The starting design is an antibody Fv, a pair of heavy and light variable domains, and it has no reliably predicted position on its target, a helix-turn-helix transcriptional regulator from Micrococcales. All structures and binding effects here are model predictions, and experiments could tell a different story.

Target sequence: MTTSISISRPTLNSIAERLAAIERDISSTRVPVLDSLLTPPALAGQLDVTERTLSEWRITGRGPAFIRLGKTVRYRSAAVEAWLLSQEHRSTSEEVRY

Starting design: VH: QVQLQQSGSELVRPGASVKLSCKASGYSDTDLGIHWVKQRPGQGLEWIGTIDLIDGNTYYDEKFKNKATLTVDTSSSTAFMQLSSLTSEDSAVYFCTRRVEDYGTNLPYDYWGQGTLVTVSA VL: QAVVTQESALTTSPGETVTLTCRSSTGAVTTNNYVNWVQEKPDHFFTGLIGDTSNRVPGVPARFSGSLIGHKAALTITGAQTEDESVYFCALWVNFKQVFGGGTKLTVL

Predicted complex (target, then binder):
């Protein structure tokens, strides 16, 4: 584009908004690096708990974050890892503040 | 927008049963549980239990296991709580509440129904 | 059995920072208690504020934050406003169930 155009402030803001929307669309349409998805049986095995325990965690708002795909449940391995880290006590400085 | 609409007030006799309803609307398929909470006049809140709207699985406070029965009608997105063998201790306002799931977060108790007053009177 | 304890009442002024706390009789409050904070306005108007210790419900003002401080859960209101006058409940997962605190009446004068 070789033609110079005088652009008003509202036009520049609209262009910025369109660029932000395009960046979101590119990010959302990129095939993301697919996180490993765990089934409830697989996760139960890895955590040495029952599938009933996982179900109870889901309905009570405990445990790892999960994704419901229709009637199917899946766990992102990153979400499980984040949850496991939140369950660890590393130092007293995280628990005590005076 | 999520709405939880509860059934109207109940005036019942001791020993009777009552069935309360909580109709969910404006939600996504990712909303999983309806929790039930009891509030007696001038007192705090007591958690009764929860039911999954998709598969009907339940989890109760042991205190309420023989008092409350949670069920769901998935076709109408309506949760129910039946209270049995009513006594004056069961007079309270009963709330239903649920959460909207977002990726990587659980936000239970984000939306609440208006409450249903149950009065047990001889 | 498990008792969850909150301040019964707190008073603050517009623009001040106030912190409400939530303690468990069973021990220190951790992320394993999955702390929730709920606001009650008059006529039983309940809304959620914070879930899973620190996650703000969408639409809740940024002045509300949840954390763990010492052995307690905390709800901090940074720059309190007059409309923040309410009763605030915490809820903890303790001993196989959710246990609510008794509620804190916050007055903003």
């Amino acid at each position: 584009m070789t033609t110079s155009i005088s652009i008003s402030r509202p036009t520049l803001n609209s262009i910025a908004e369109r660029l932000a929307a395009i960046e979101r669309d590119i990010s959302s349409t990129r095939v993301p690096v697919l996180d490993s998805l765990l089934t409830p049986p697989a996760l139960a095995g890895q955590l040495d708990v029952t599938e009933r325990t996982l179900s109870e965690w889901r309905i009570t708002g405990r445990g790892p974050a999960f994704i419901r795909l229709g009637k199917t449940v899946r766990y992102r391995s990153a979400a499980v890892e984040a949850w496991l880290l939140s369950q660890e006590h590393r130092s007293t400085s995280e628990e005590v503040r005076y | 927008q999520v709405q939880l609409q509860q059934s109207g007030s109940e005036l019942v006799r001791p020993g009777a049963s009552v069935k309360l309803s909580c109709k969910a609307s404006g939600y996504s398929d990712t909303d999983l549980g309806i929790h039930w909470v009891k509030q007696r006049p001038g007192q705090g809140l007591e958690w009764i239990g929860t039911i999954d709207l998709i598969d009907g699985n339940t989890y109760y406070d042991e205190k309420f296991k023989n008092k409350a029965t949670l069920t769901v009608d998935t076709s109408s997105s309506t949760a129910f709580m039946q209270l049995s063998s009513l006594t004056s201790e069961d007079s309270a306002v009963y709330f239903c509440t649920r959460r909207v799931e977002d990726y990587g977060t659980n936000l239970p108790y984000d939306y609440w129904g208006q409450g249903t007053l149950v009065t047990v009177s001889a | 059995q498990a008792v969850v304890t909150q301040e019964s009442a707190l008073t603050t002024s517009p623009g001040e920072t106030v912190t409400l706390t939530c303690r468990s009789s069973t021990g220190a409050v951790t992320t394993n208690n999955y702390v929730n904070w709920v606001q009650e306005k008059p006529d039983h108007f309940f809304t959620g504020l914070i879930g899973d210790t620190s996650n703000r419900v969408p639409g809740v003002p940024a002045r509300f934050s949840g954390s763990l401080i010492g052995h307690k859960a905390a709800l901090t209101i940074t720059g309190a406003q007059t409309e923040d006058e309410s009763v605030y409940f915490c809820a903890l997962w303790v001993n196989f169930k959710q246990v609510f605190g008794g509620g804190t009446k916050l007055t903003v004068l």

Binder residues are prefixed H: (heavy) or L: (light), and target residues have no prefix. Numbering is sequential along each chain. Each mutant is built on, and compared with, the current lead, initially the starting design.

The first mutant, H:Y103V + H:N106W + L:Y34L, changes CDR-H3 and CDR-L1, where no contacts can be assigned. It is computed to be unfavorable. Redistributing bulk among these loops leaves the placement unresolved, so no structural reason can be given.

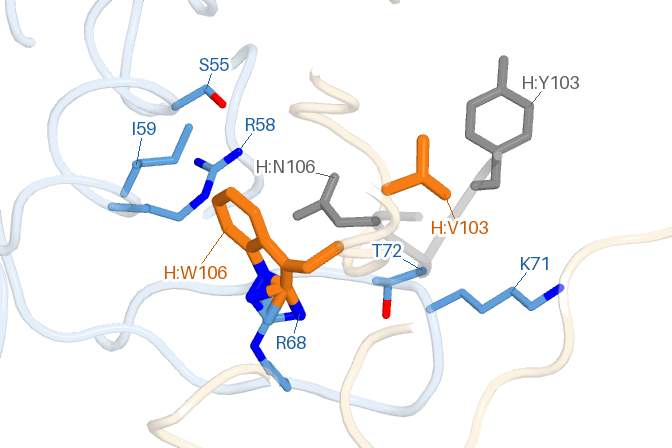
H:Y103V and H:N106W near target S55, R58, I59 and R68, with the old binder overlaid on the new pose, old side chains gray, new ones orange and target residues blue. Throughout, dashed lines are the polar contacts of just the one model drawn; a bond that most other predictions lack is treated as absent in the text.

H:G104W + L:W93Y adds a large ring to CDR-H3 and shrinks one in CDR-L3, again at positions without known partners. The computed effect is unfavorable, and the Fv still finds no definite site.

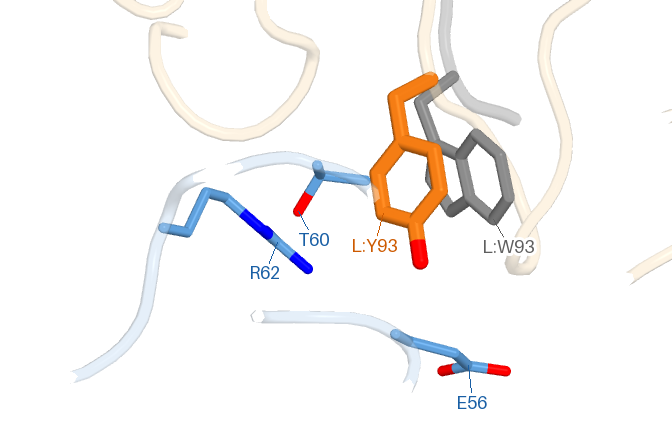
L:W93Y near E56, T60 and R62, with the old binder overlaid on the new pose.

H:T30V + H:T50S + L:T31I replaces unplaced threonines in CDR-H1, CDR-H2 and CDR-L1. This combination is computed to be unfavorable. With no dependable interface, the cause remains open.

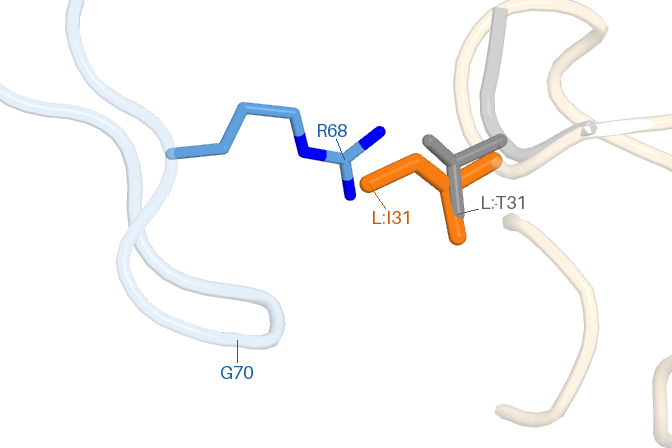
L:T31I near R68 and G70, with the old binder overlaid on the new pose.

L:T31L + L:N32H + L:Y34F reworks CDR-L1, which has no assigned contacts. The result is computed to be unfavorable. This generally less polar loop does not settle the Fv on the target.

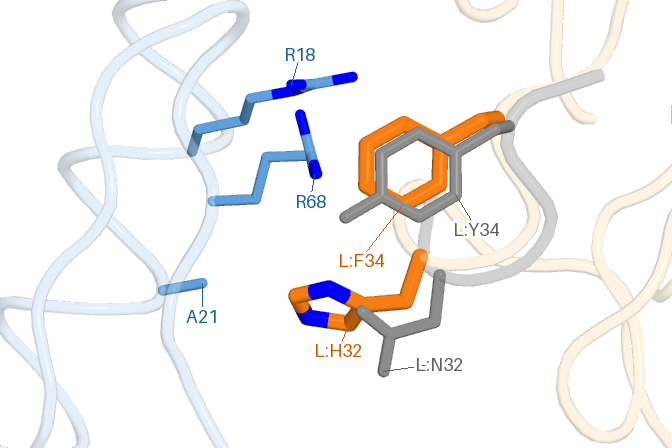
L:Y34F and L:N32H near R18, A21 and R68, with the old binder overlaid on the new pose.

H:N57D turns a CDR-H2 amide with no known partner into a carboxylate of similar size. It is computed to be favorable and becomes the current lead. The Fv now takes a defined position, with H:D57 grazing R52, S55 and I59 on a target helix. A negative charge plausibly suits the neighborhood of R52, although such light contact does not fully explain the effect.

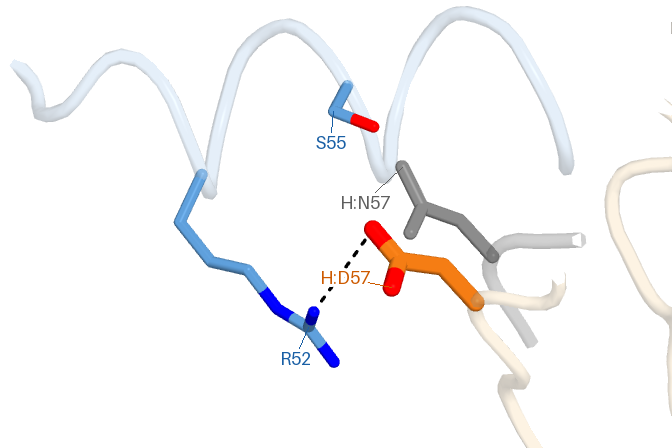
H:N57D beside R52 and S55.

H:T50E + H:I54E + H:Y59N alters more of CDR-H2. In the current lead, H:T50 rests against I59 and hydrogen-bonds to its backbone, H:I54 lies against R68, and H:Y59 covers E56 and T60. The mutant is computed to be strongly unfavorable, and its placement becomes uncertain. Putting a charge against hydrophobic I59 and removing the tyrosine ring are both plausible costs, but they cannot be separated.

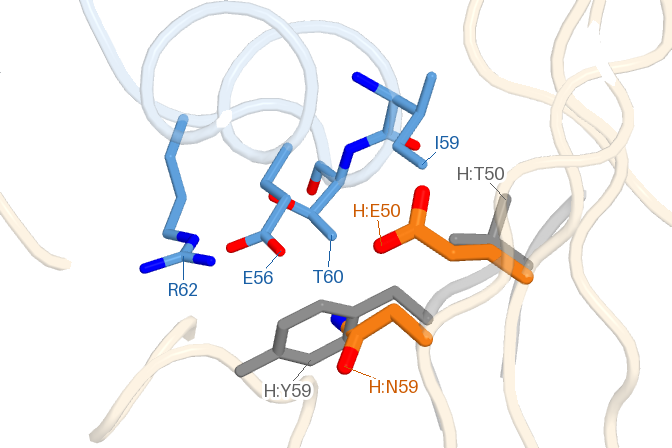
H:T50E and H:Y59N near E56, I59, T60 and R62, with the mutant overlaid on the earlier design's pose.

In H:I54L + H:E101V + L:F96N, the outgoing isoleucine touches R68, the CDR-H3 glutamate meets F66 and hydrogen-bonds to the R68 backbone, and the CDR-L3 phenylalanine has no persistent partner. Computed to be favorable, all three mutations are carried forward. H:L54 stays on R68, H:V101 keeps the F66 contact without the hydrogen bond, and L:N96 brushes R62. The Fv also moves, bringing H:L32 onto I59. Valine may suit the F66 ring better than a carboxylate does, though no mutation is isolated.

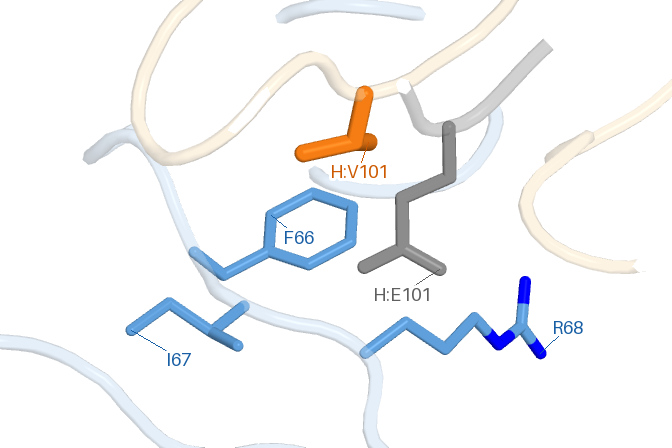
H:E101V beside F66, I67 and R68.

H:R99W + L:Y34H changes residues facing the loop after the target helix. H:R99 contacts G61, while L:Y34 lies against R62 and hydrogen-bonds to W83 and the G63 backbone. The pair is computed to be unfavorable. H:W99 reaches T60 as well as G61, but L:H34 keeps only R62. As the Fv repositions, H:L32 leaves I59 and L:T31 loses its hydrogen bond to the S86 backbone. These losses may outweigh the tryptophan's added contact.

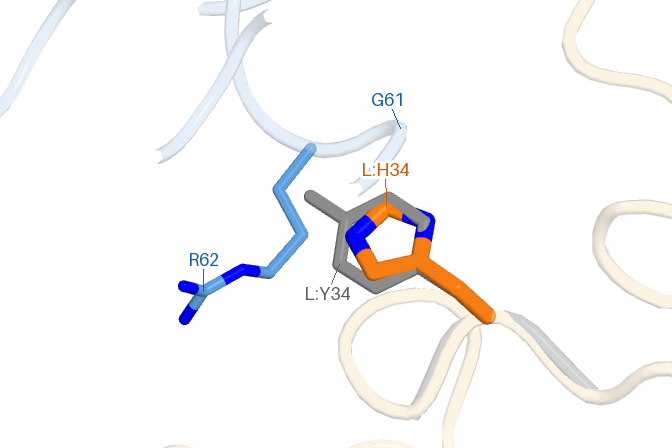
L:Y34H beside G61 and R62, with the old binder overlaid on the new pose.

L:Y34H alone replaces the same tyrosine, with its links to R62, G63 and W83. The computed effect is unfavorable. Histidine retains R62 but not the hydrogen bonds, probably because it is shorter. The Fv moves, and H:L32, H:R99 and L:T31 part from I59, G61 and S86, respectively. This mutation could therefore account for the preceding result without any help from H:R99W.

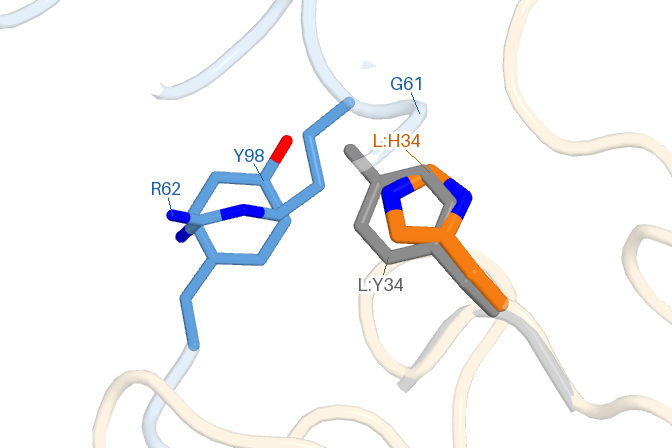
L:Y34H with G61, R62 and Y98, the old binder overlaid on the new pose.

H:T50F + L:Y34P replaces that tyrosine together with the threonine against I59. This mutant is computed to be strongly unfavorable, and no reliable arrangement remains. Phenylalanine may crowd I59, while proline constrains the backbone and cannot supply the tyrosine's hydrogen bonds.

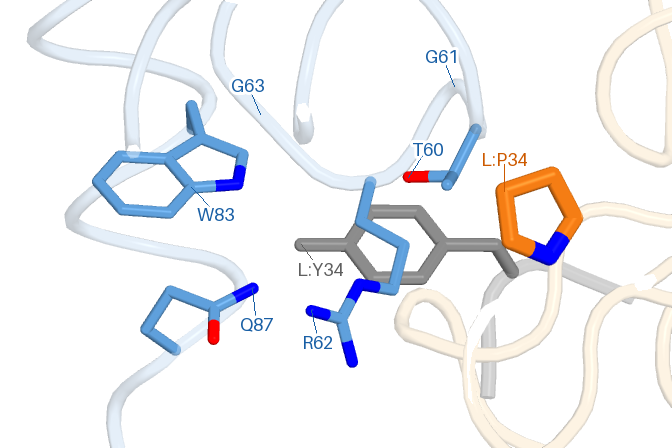
L:Y34P near the T60–G63 segment, W83 and Q87.

H:L32Q + H:T58W + L:Y34I changes a CDR-H1 leucine nestled against R58, I59 and F66, a CDR-H2 threonine that skims R52 and I59, and the tyrosine at R62. The computed outcome is markedly unfavorable, with the complex no longer well defined. A polar glutamine seems poorly matched to I59 and F66, but the added tryptophan or missing tyrosine could equally be responsible.

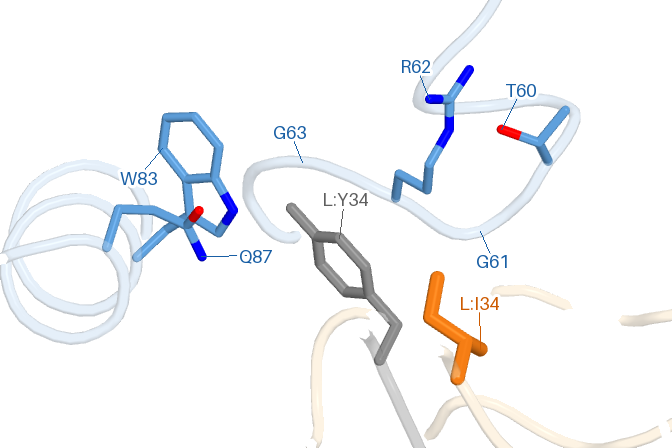
L:Y34I near the T60–G63 segment, W83 and Q87.

H:Y59T + L:T31N + L:W93N replaces the ring over E56 and T60, the hydrogen-bond partner of the S86 backbone, and the CDR-L3 ring against T60 and R62. Together these are computed to be strongly unfavorable. The Fv loses its defined position, possibly because small polar side chains cannot replace the aromatic surfaces around T60.

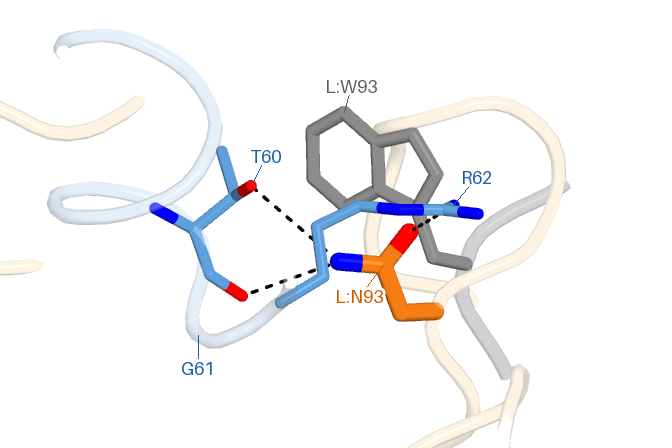
L:W93N near T60, G61 and R62.

H:D52L removes a CDR-H2 aspartate that touches I59 and forms a salt bridge with R68. It is computed to be unfavorable. Leucine still meets I59, but the salt bridge is gone, and the Fv shifts so that H:L32 leaves I59 and F66. Lost charge pairing may matter in this arrangement, as may the added bulk.

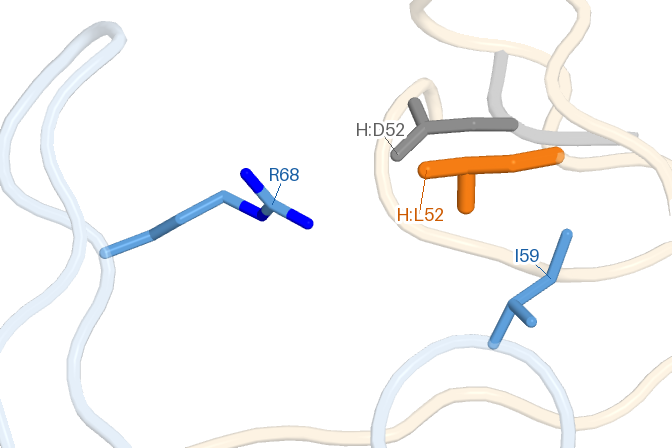
H:D52L beside I59 and R68.

L:Y34N puts a small amide in place of the tyrosine contacting R62, G63 and W83. This single mutation is computed to be strongly unfavorable, and the Fv can no longer be placed with confidence. The milder penalty for histidine suggests that a ring against R62 helps hold this arrangement even without the tyrosine's hydrogen bonds.

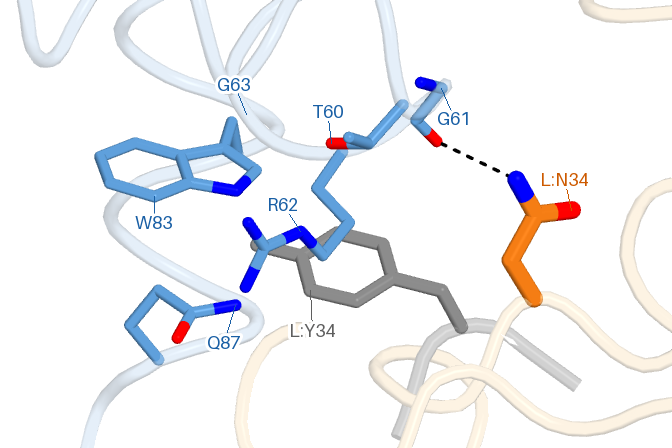
L:Y34N near the T60–G63 segment, W83 and Q87.

H:G33A + H:R99W + L:Y34H revisits the arginine at G61 and the tyrosine at R62, and adds a methyl group to a CDR-H1 glycine with no lasting contact. The combination is computed to be favorable and becomes the current lead. H:A33 meets I59, H:W99 spans I59, T60 and G61, and L:H34 touches R62 while hydrogen-bonding to the G61 backbone. In the adjusted complex, the H:D31 backbone hydrogen-bonds to R68, H:D57 trades a salt bridge with R52 for simple contact, and L:T31 loses its bond to S86. Since H:R99W + L:Y34H was unfavorable on the same lead, the alanine makes the difference in this setting, perhaps by filling space beside I59.

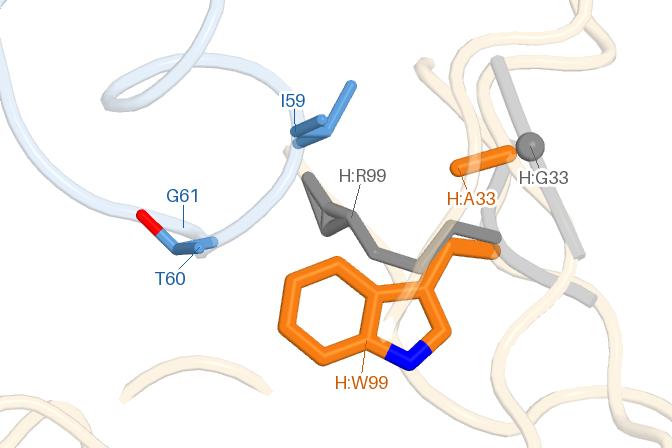
H:R99W and H:G33A beside I59, T60 and G61, with the old binder overlaid on the new pose.

H:L54I + H:W99R + H:Y103S changes the leucine against R68 and K71, the tryptophan across I59 to G61, and a tyrosine without a steady partner. The computed effect is strongly unfavorable. H:I54 keeps the same neighbors and H:S103 remains unengaged, but H:R99 reaches only G61. The Fv moves: H:Y59 gains I59 and H:N106 gains G61, while H:D29, H:D31 and H:D57 lose their hold on G70, R68 and R52, respectively. Losing the tryptophan's coverage is the likeliest cause, though it is not tested alone.

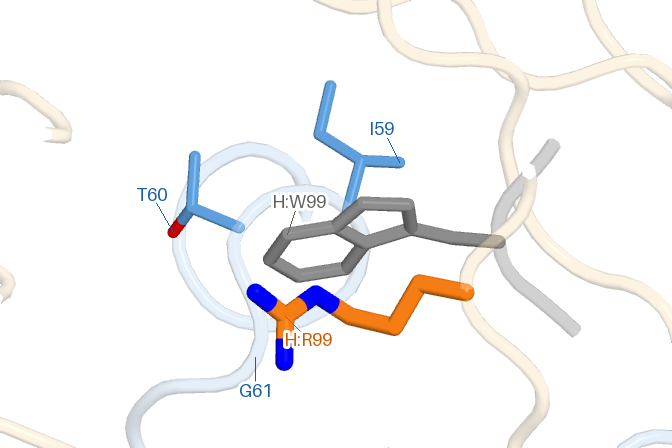
H:W99R beside I59, T60 and G61.

H:D52G + L:N32M removes the aspartate, which now contacts only I59, and a CDR-L1 asparagine hydrogen-bonded to Q87. This mutant is computed to be favorable, and both mutations are kept. H:G52 scarcely reaches I59, L:M32 lies against Q87 and Y98, and a shift restores the salt bridge between H:D57 and R52. No longer paired with R68, the aspartate may have become dispensable, and glycine adds none of leucine's bulk. Methionine's flexible nonpolar chain plausibly suits Y98, but the two contributions cannot be separated.

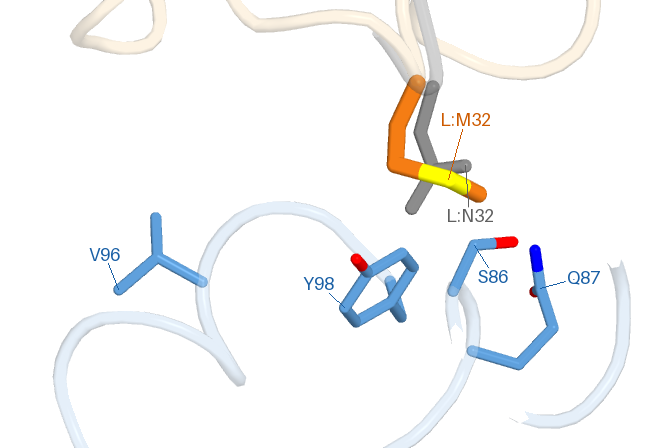
L:N32M among S86, Q87, V96 and Y98.

This last mutant is the best design overall, computed to be far more favorable than the start and to form a well-defined interface. It carries H:G33A + H:D52G + H:I54L + H:N57D + H:R99W + H:E101V + L:N32M + L:Y34H + L:F96N.

Final design: VH: QVQLQQSGSELVRPGASVKLSCKASGYSDTDLAIHWVKQRPGQGLEWIGTIGLLDGDTYYDEKFKNKATLTVDTSSSTAFMQLSSLTSEDSAVYFCTRWVVDYGTNLPYDYWGQGTLVTVSA VL: QAVVTQESALTTSPGETVTLTCRSSTGAVTTMNHVNWVQEKPDHFFTGLIGDTSNRVPGVPARFSGSLIGHKAALTITGAQTEDESVYFCALWVNNKQVFGGGTKLTVL

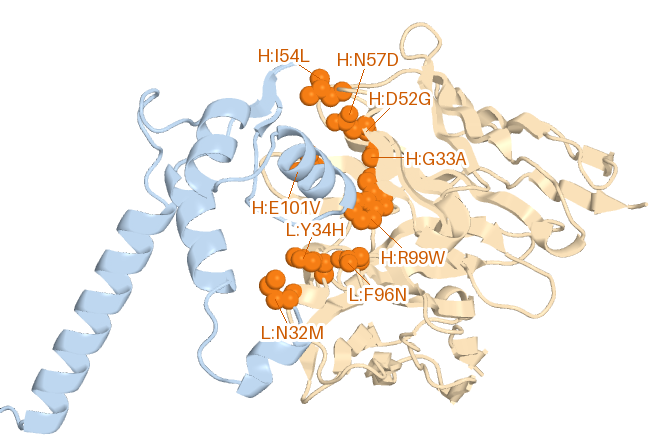
The whole final complex, with the target pale blue, the binder pale orange and side chains that differ from the start as orange spheres.

The predictions favor a binder that closely surrounds I59 and T60 at the end of the target helix. I59 takes small or nonpolar side chains at H:L32, H:A33 and H:T50, with H:H35 hydrogen-bonding to its backbone. Aromatic rings at H:Y59, H:W99 and L:W93 cover T60, and nonpolar H:L32 and H:V101 meet F66. Around this core, the predictions favor a carboxylate at H:D57 for R52 and S55, backbone hydrogen bonds from H:T58 to R52 and H:D31 to R68, and possibly a flexible nonpolar side chain at L:M32 for Q87 and Y98. The G61–R62 loop appears to need a ring capable of hydrogen bonding at light-chain position 34, with histidine favorable only in the company of H:A33 and H:W99.

The predictions argue against non-aromatic residues at that position and against leucine at heavy-chain position 52. On the weaker evidence of combined mutations, they also disfavor charge or bulk at H:T50, a polar replacement for H:L32, and removal of the rings around T60.